# Fitting a minibinder to cytochrome c

The surface this binder covers is a helical face of a Reichenbachiellaceae cytochrome c, where arginines and lysines lie among glutamines and hydrophobic side chains. The binder is a helical miniprotein of 73 residues.

Target sequence: MINRYLMALMVAALFACGGGKEQNEEENSGLNSRDEIRLKQYQVQGAKIYATYCANCHQQDGKGLASLYPPLAGADYLLENLPRAACIIKNGQSKEIEVNGVTYNQMMPGNPITNLEVAEVLTYIANAWGNEAGLVGVKDVDKWIDECEEN

Starting binder: MTEAAIKEVLEQPMNEEESIFVVMFILRENGNSLEEIRAKVKEYYPSVSDAELDKRVASFKQQYKDIKAMENQ

All structures and outcomes here are computed, with no binding experiment behind them. Each step changes the parent sequence, the best design so far, and is compared with it. Target residues are labelled as such; all others belong to the binder.

## Step 1: M14I/F21Y/M70Y

Loop residue M14 rests on target R34, F21 in helix 2 on target I37 and Q41, and M70 in helix 4 on target K40, Q43 and V44. Does M14I/F21Y/M70Y improve predicted binding?

Prediction: No, it makes binding worse. I14 keeps its contact, but Y21 trades its packing for a backbone hydrogen bond with target Q41, and Y70 disengages. Lost packing is the likely cost.

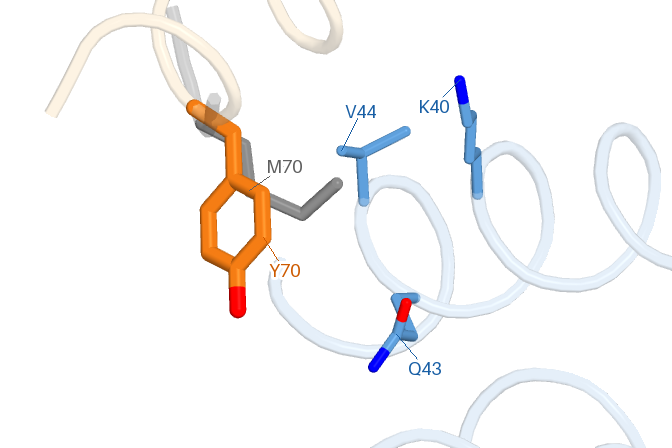
M70Y beside target K40, Q43 and V44, with the old side chain gray, the new one orange and target residues blue. Only one of the repeated predictions is pictured each time, with dashes for its possible hydrogen bonds; only those that persist from model to model count as bonds in the text.

## Step 2: F21I/F25Y/M70Q

F21 and its helix 2 neighbour F25 both touch target I37, while M70 covers target K40, Q43 and V44. How does F21I/F25Y/M70Q stack up against the parent sequence?

Prediction: Far behind it. No reliable binding position emerges, so contacts cannot explain the drop.

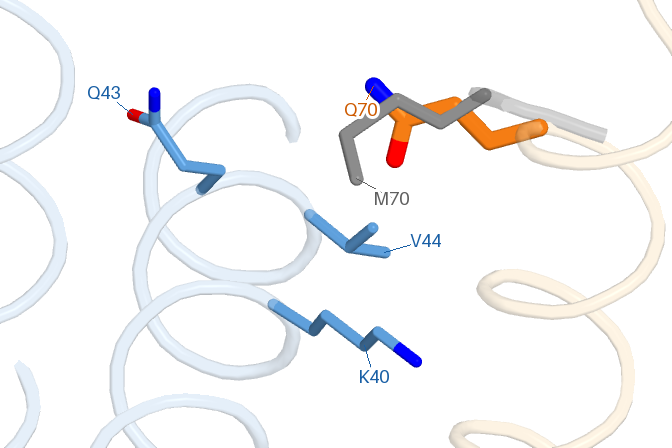
M70Q with target K40, Q43 and V44.

## Step 3: E18M/F25Y/I67Q

E18 in helix 2 forms a salt bridge with target R38 and a hydrogen bond with target Y42. F25 meets target I37, and I67 in helix 4 meets target K40 and V44. Is E18M/F25Y/I67Q expected to bind less well than the parent sequence?

Prediction: Yes, much less well. Its placement is uncertain; losing both a charge pair and a hydrophobic contact may be responsible.

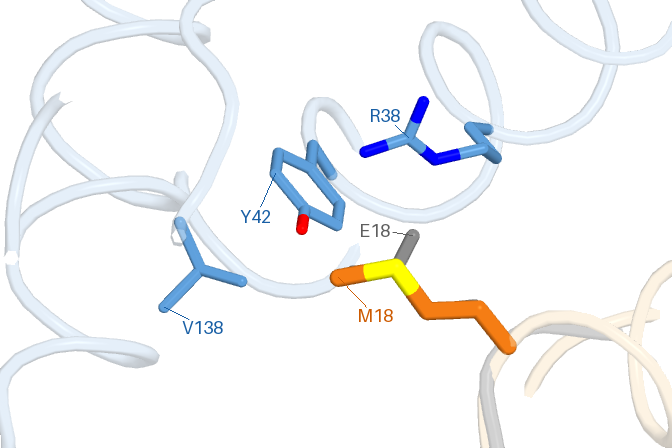
E18M, overlaid on the parent's pose, with target R38, Y42 and V138.

## Step 4: P13E/E18T/V22K

Loop residue P13 grazes target K139, E18 pairs with target R38, and V22 in helix 2 lies against target R34 and I37. Can you tell whether P13E/E18T/V22K improves predicted affinity?

Prediction: No, affinity drops sharply. The binder finds no dependable position. Removing an acid and adding a lysine plausibly suits this positive surface poorly.

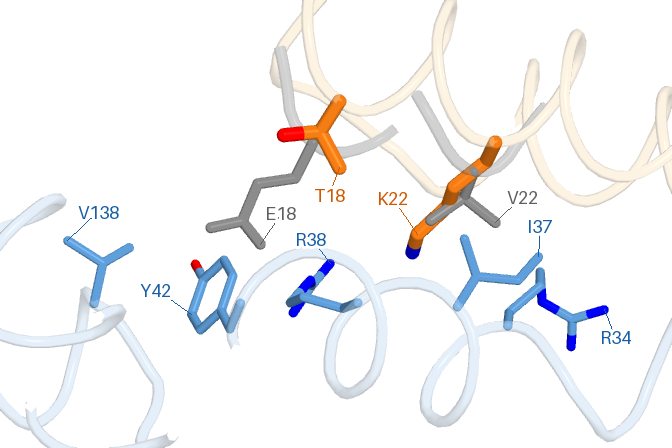
V22K and E18T with target R34, I37, R38, Y42 and V138.

## Step 5: M14V/F25Y/Q63H

M14 touches target R34 and F25 touches target I37. Q63 in helix 4 hydrogen-bonds to target Q41 and leans on target Q45. Does M14V/F25Y/Q63H improve modelled binding?

Prediction: No, binding worsens. The binder shifts: V14 meets target K139, Y25 adds a hydrogen bond to target K40, and H63 makes one to target Q45. Q12 and V22 lose their packing against target R34, which may outweigh the gains.

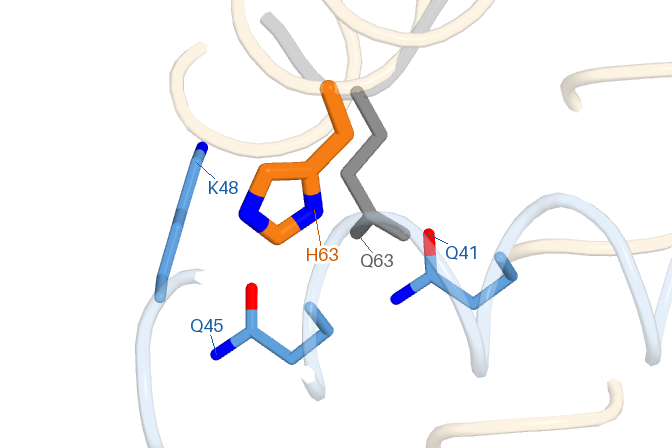
Q63H with target Q41, Q45 and K48.

## Step 6: E29D/N30L/D66E

E29 and N30 in helix 2 make no lasting target contact. D66 in helix 4 touches target V44 and pairs with target K48. How does E29D/N30L/D66E compare with the parent sequence?

Prediction: Behind it. E66 keeps both interactions, and D29 and L30 stay clear of the target, so the contacts leave this loss unexplained.

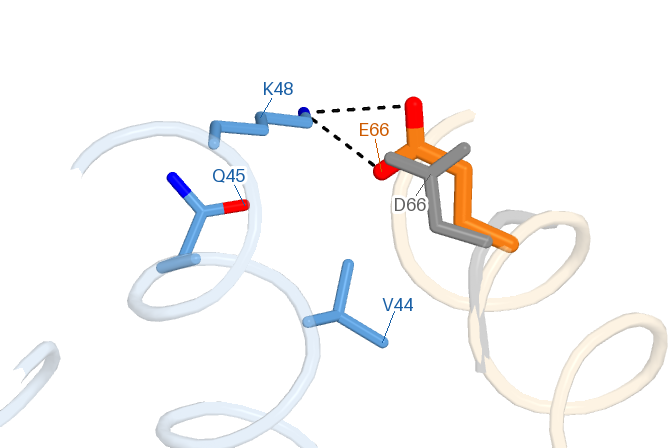
D66E with target V44, Q45 and K48.

## Step 7: Q12N/E18F/F21M

Q12 in helix 1 hydrogen-bonds to target R34, E18 holds target R38 and Y42, and F21 covers target I37 and Q41. Is Q12N/E18F/F21M expected to bind less well than the parent sequence?

Prediction: Yes, far less well. The complex is too uncertain to read, though phenylalanine's inability to form a salt bridge may contribute.

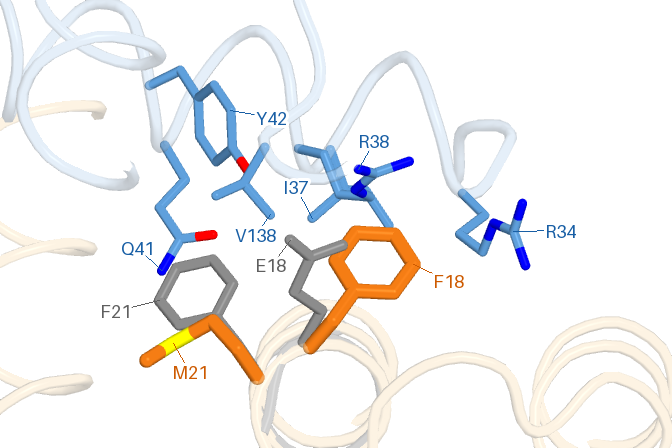
E18F and F21M, overlaid on the parent's pose, with target R34, I37, R38, Q41, Y42 and V138.

## Step 8: P13L/F25Y/E71T

P13 brushes target K139, F25 rests on target I37, and E71 in helix 4 forms a salt bridge with target K40. Would you say P13L/F25Y/E71T improves computed affinity?

Prediction: No, affinity falls steeply. L13 has no regular partner, Y25 stays on target I37, and T71 scarcely reaches target K40. The missing salt bridge is the likeliest cause.

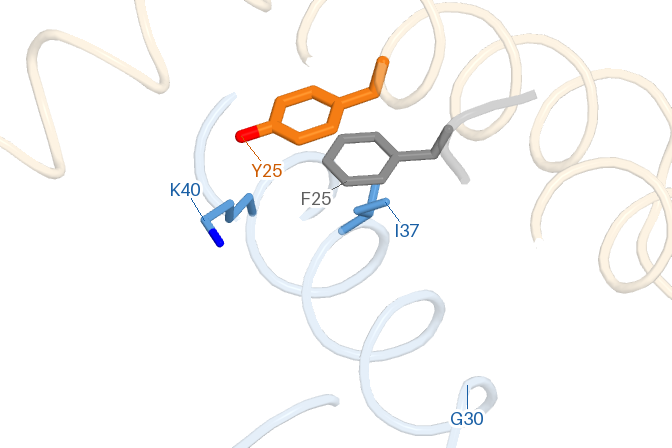
F25Y with target G30, I37 and K40.

## Step 9: Q12H/D66K/E71D

Q12 hydrogen-bonds to target R34, while D66 and E71 pair with target K48 and K40 respectively. Does Q12H/D66K/E71D improve predicted binding?

Prediction: No, it makes binding much worse. No trustworthy arrangement appears. K66 may repel target K48, and the shorter D71 may struggle to reach target K40.

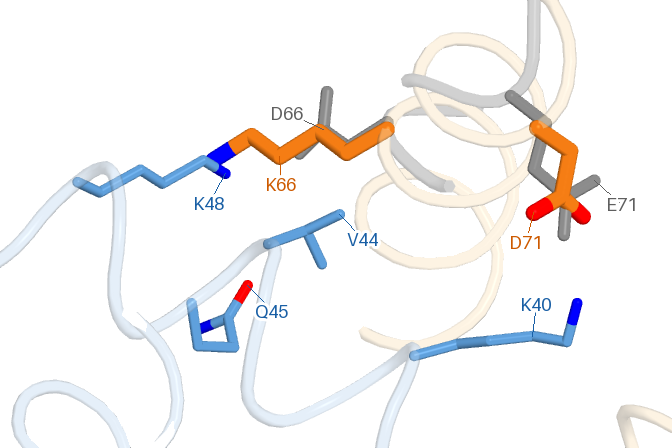
D66K and E71D, overlaid on the parent's pose, with target K40, V44, Q45 and K48.

## Step 10: Q12D/E18D/S19G

Q12 engages target R34, and E18 engages target R38 and Y42; S19 in helix 2 has no consistent partner. How does Q12D/E18D/S19G stack up against the parent sequence?

Prediction: Roughly level, so the parent sequence stays. D12 forms a salt bridge with target R34, D18 keeps the bonds to target R38 and Y42, and G19 remains free. This suggests that charge matters more than length at position 18.

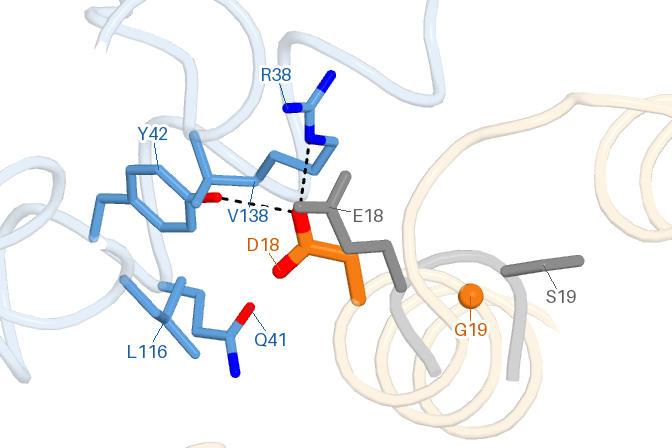
E18D and S19G with target R38, Q41, Y42, L116 and V138.

## Step 11: M14Y/E18Y/Q62Y

M14 lies on target R34, E18 pairs with target R38, and Q62 in helix 4 skims target K48. Is M14Y/E18Y/Q62Y expected to bind less well than the parent sequence?

Prediction: Yes, much less well. Y14 touches target R34 and K139, while Y62 is unengaged. Y18 spreads over target R38, L116 and V138, with a backbone hydrogen bond to that arginine. Extra packing apparently cannot replace the salt bridge.

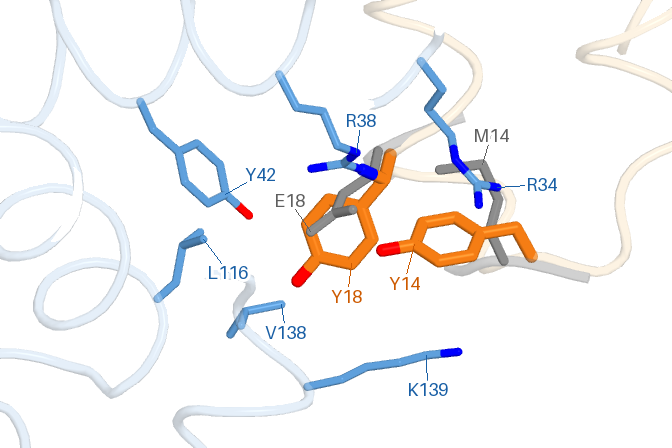
E18Y and M14Y with target R34, R38, Y42, L116, V138 and K139.

## Step 12: F21S/M70Y/E71R

F21 covers target I37 and Q41, M70 covers target K40, Q43 and V44, and E71 pairs with target K40. Can you tell whether F21S/M70Y/E71R improves predicted affinity?

Prediction: No, affinity drops greatly. The binder moves, with S21 making only a backbone hydrogen bond to target Q41, Y70 touching target Q43 and V44, and R71 out of contact. Lost aromatic packing and the charge reversal probably both hurt.

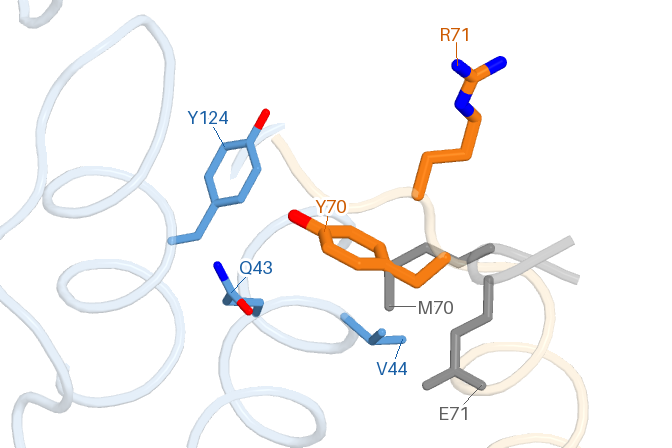
M70Y and E71R with target Q43, V44 and Y124, the parent overlaid on the new pose.

## Step 13: M1S/M14D/F25Y

M1, at the chain's start, has no stable target contact. M14 rests on target R34 and F25 on target I37. Does M1S/M14D/F25Y improve modelled binding?

Prediction: Yes, and this variant becomes the parent sequence. D14 forms salt bridges with target R34 and K139, Y25 touches target I37 and K40, and S1 stays free. Nearby, S19 gains a hydrogen bond to target R34. The new charge pairs probably help most, though no change is tested alone. F25Y also appears in several losing variants, a warning against judging a change by its companions.

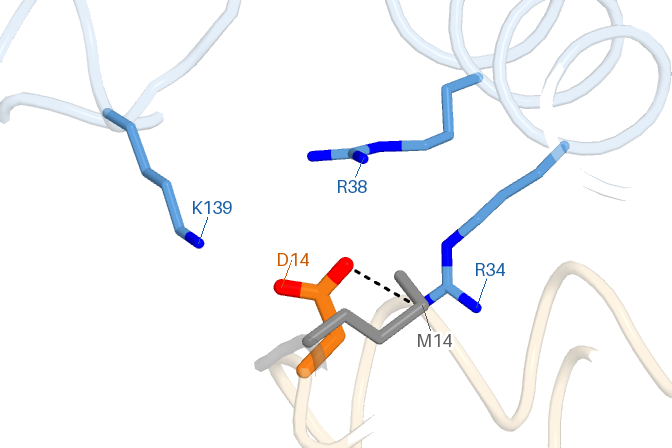
M14D with target R34, R38 and K139.

## Step 14: K7Q/P13L/S19A

In the new parent sequence, neither K7 in helix 1 nor P13 holds a target contact, while S19 hydrogen-bonds to target R34. How does K7Q/P13L/S19A compare?

Prediction: Ahead, and all three changes are carried forward. L13 settles against target R34 and R38, while Q7 and A19 have no partners. E8 gains a salt bridge with target R34, V9 touches that same arginine, and N15 meets target V138. These gains seem to outweigh the losses, which include the bonds from D14 and S19 to target R34 and from Q63 to target Q41.

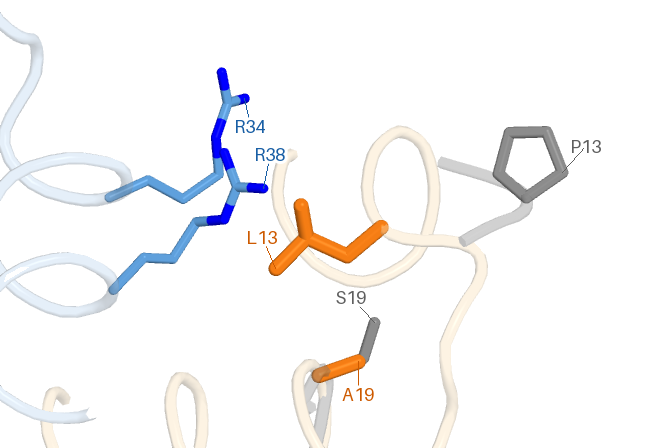
P13L and S19A with target R34 and R38, the previous parent overlaid on the new pose.

## Step 15: F21D/I26F/E71W

F21 and I26 in helix 2 both lie against target I37, and E71 pairs with target K40. Is F21D/I26F/E71W expected to bind less well than the parent sequence?

Prediction: Yes, far less well. F26 keeps its contact, and W71 touches target K40 without a salt bridge. D21 makes a backbone hydrogen bond with target Q41 but sits near the negative target E120. Repulsion may compound the lost packing and charge pair.

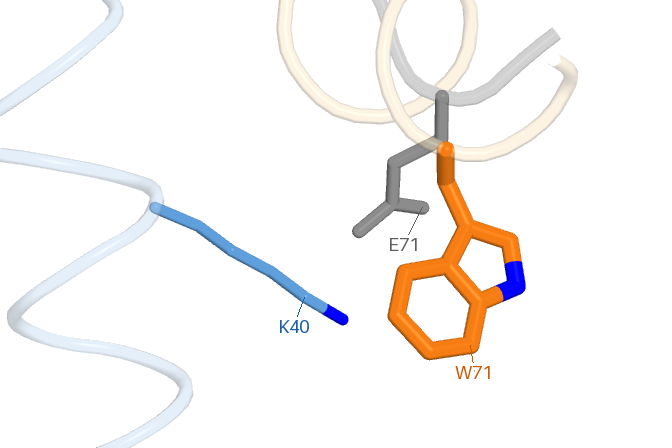
E71W with target K40.

## Step 16: L13A/N15F/E18Q

In the loop, L13 touches target R34 and R38, and N15 touches target V138. E18 bonds to target R38 and Y42 and now also meets target L116. Would you say L13A/N15F/E18Q improves computed affinity?

Prediction: No, affinity falls sharply, and the binder's position is unresolved. Glutamine keeps glutamate's shape without its charge, which again suggests the salt bridge matters, although the loop changes could contribute.

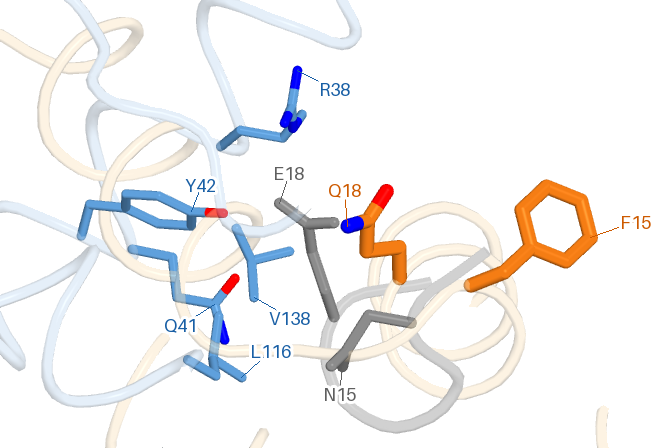
E18Q and N15F, overlaid on the parent's pose, with target R38, Q41, Y42, L116 and V138.

## Step 17: E8Y/L13F/M70D

E8 in helix 1 pairs with target R34, L13 lies on target R34 and R38, and M70 touches target V44. Does E8Y/L13F/M70D improve predicted binding?

Prediction: No, it makes binding much worse. The new contacts cannot be assigned reliably. Plausible costs are a lost salt bridge and a charge placed beside a hydrophobic valine.

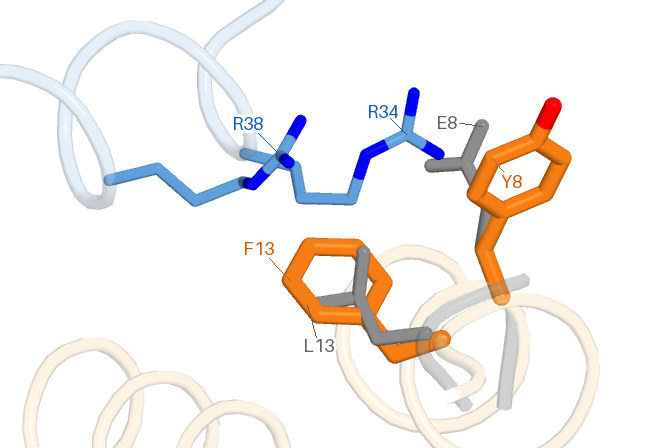
E8Y and L13F, overlaid on the parent's pose, with target R34 and R38.

## Step 18: E17F/E18T/Q63E

E17 in helix 2 touches target L116, E18 engages target R38, Y42 and L116, and Q63 leans on target Q45. How does E17F/E18T/Q63E stack up against the parent sequence?

Prediction: Far behind it. F17 loses contact, T18 merely touches target R38, and E63 hydrogen-bonds to target Q41. Losing the acid at position 18 is again the leading suspect.

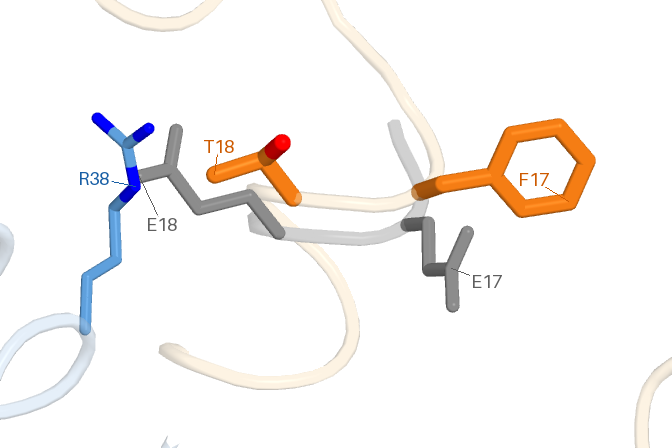
E18T and E17F with target R38, the parent overlaid on the new pose.

## Step 19: N15G/Q63R/I67F

N15 meets target V138, Q63 meets target Q45, and I67 sits against target K40 and V44. Is N15G/Q63R/I67F expected to bind less well than the parent sequence?

Prediction: Yes, much less well. Without a credible docking position, any reason is tentative: glycine may loosen the loop, arginine may be repelled, and phenylalanine may crowd the interface.

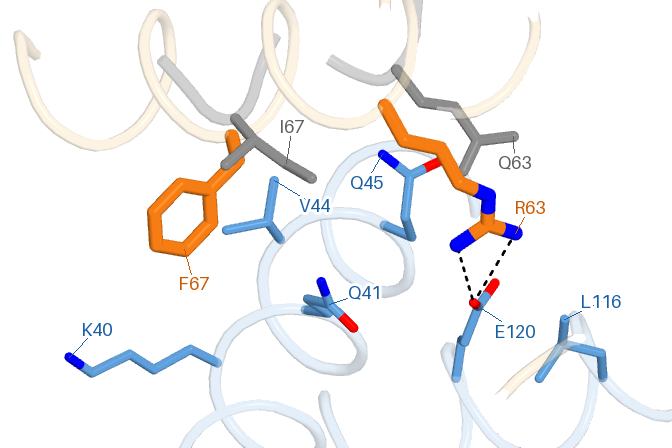
Q63R and I67F with target K40, Q41, V44, Q45, L116 and E120.

## The resulting design

The best design comes from step 14 and carries M1S/K7Q/P13L/M14D/S19A/F25Y. It is predicted to bind far better than the starting binder, with a confidently modelled interface.

Final binder: STEAAIQEVLEQLDNEEEAIFVVMYILRENGNSLEEIRAKVKEYYPSVSDAELDKRVASFKQQYKDIKAMENQ

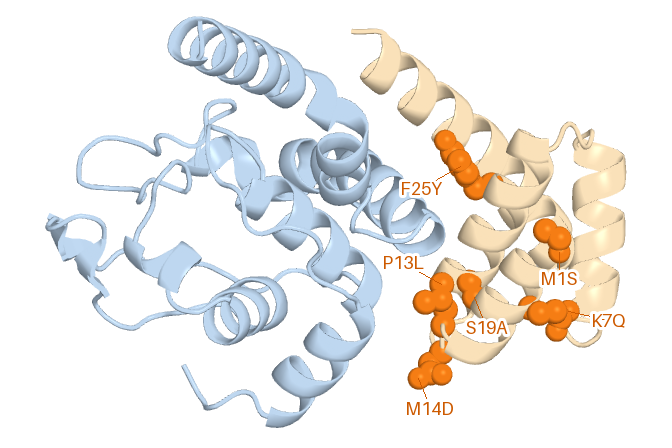
The whole final complex, with the target pale blue, the binder pale orange and side chains that differ from the start as orange spheres.

## What this target wants

The predictions favor acids facing the target's positive side chains: E8 with target R34, D14 with target K139, E18 with target R38, D66 with target K48, and E71 with target K40. Position 18 has the strongest evidence, since the aspartate variant holds level while every variant without an acid there falls far behind. At position 71, every replacement tried, even aspartate, accompanies a large loss.

Among these charges, the predictions favor hydrophobic packing. F21, V22, an aromatic ring at position 25 and I26 gather around target I37, while I67 and M70 cover target V44. L13 lies against target R34 and R38.

They disfavor removing the paired acids, adding positive charge to the binding face, placing small polar or acidic residues at positions 21 and 70, and exchanging salt bridges for aromatic bulk. Because every step combines three changes, these preferences are inferred from patterns across variants.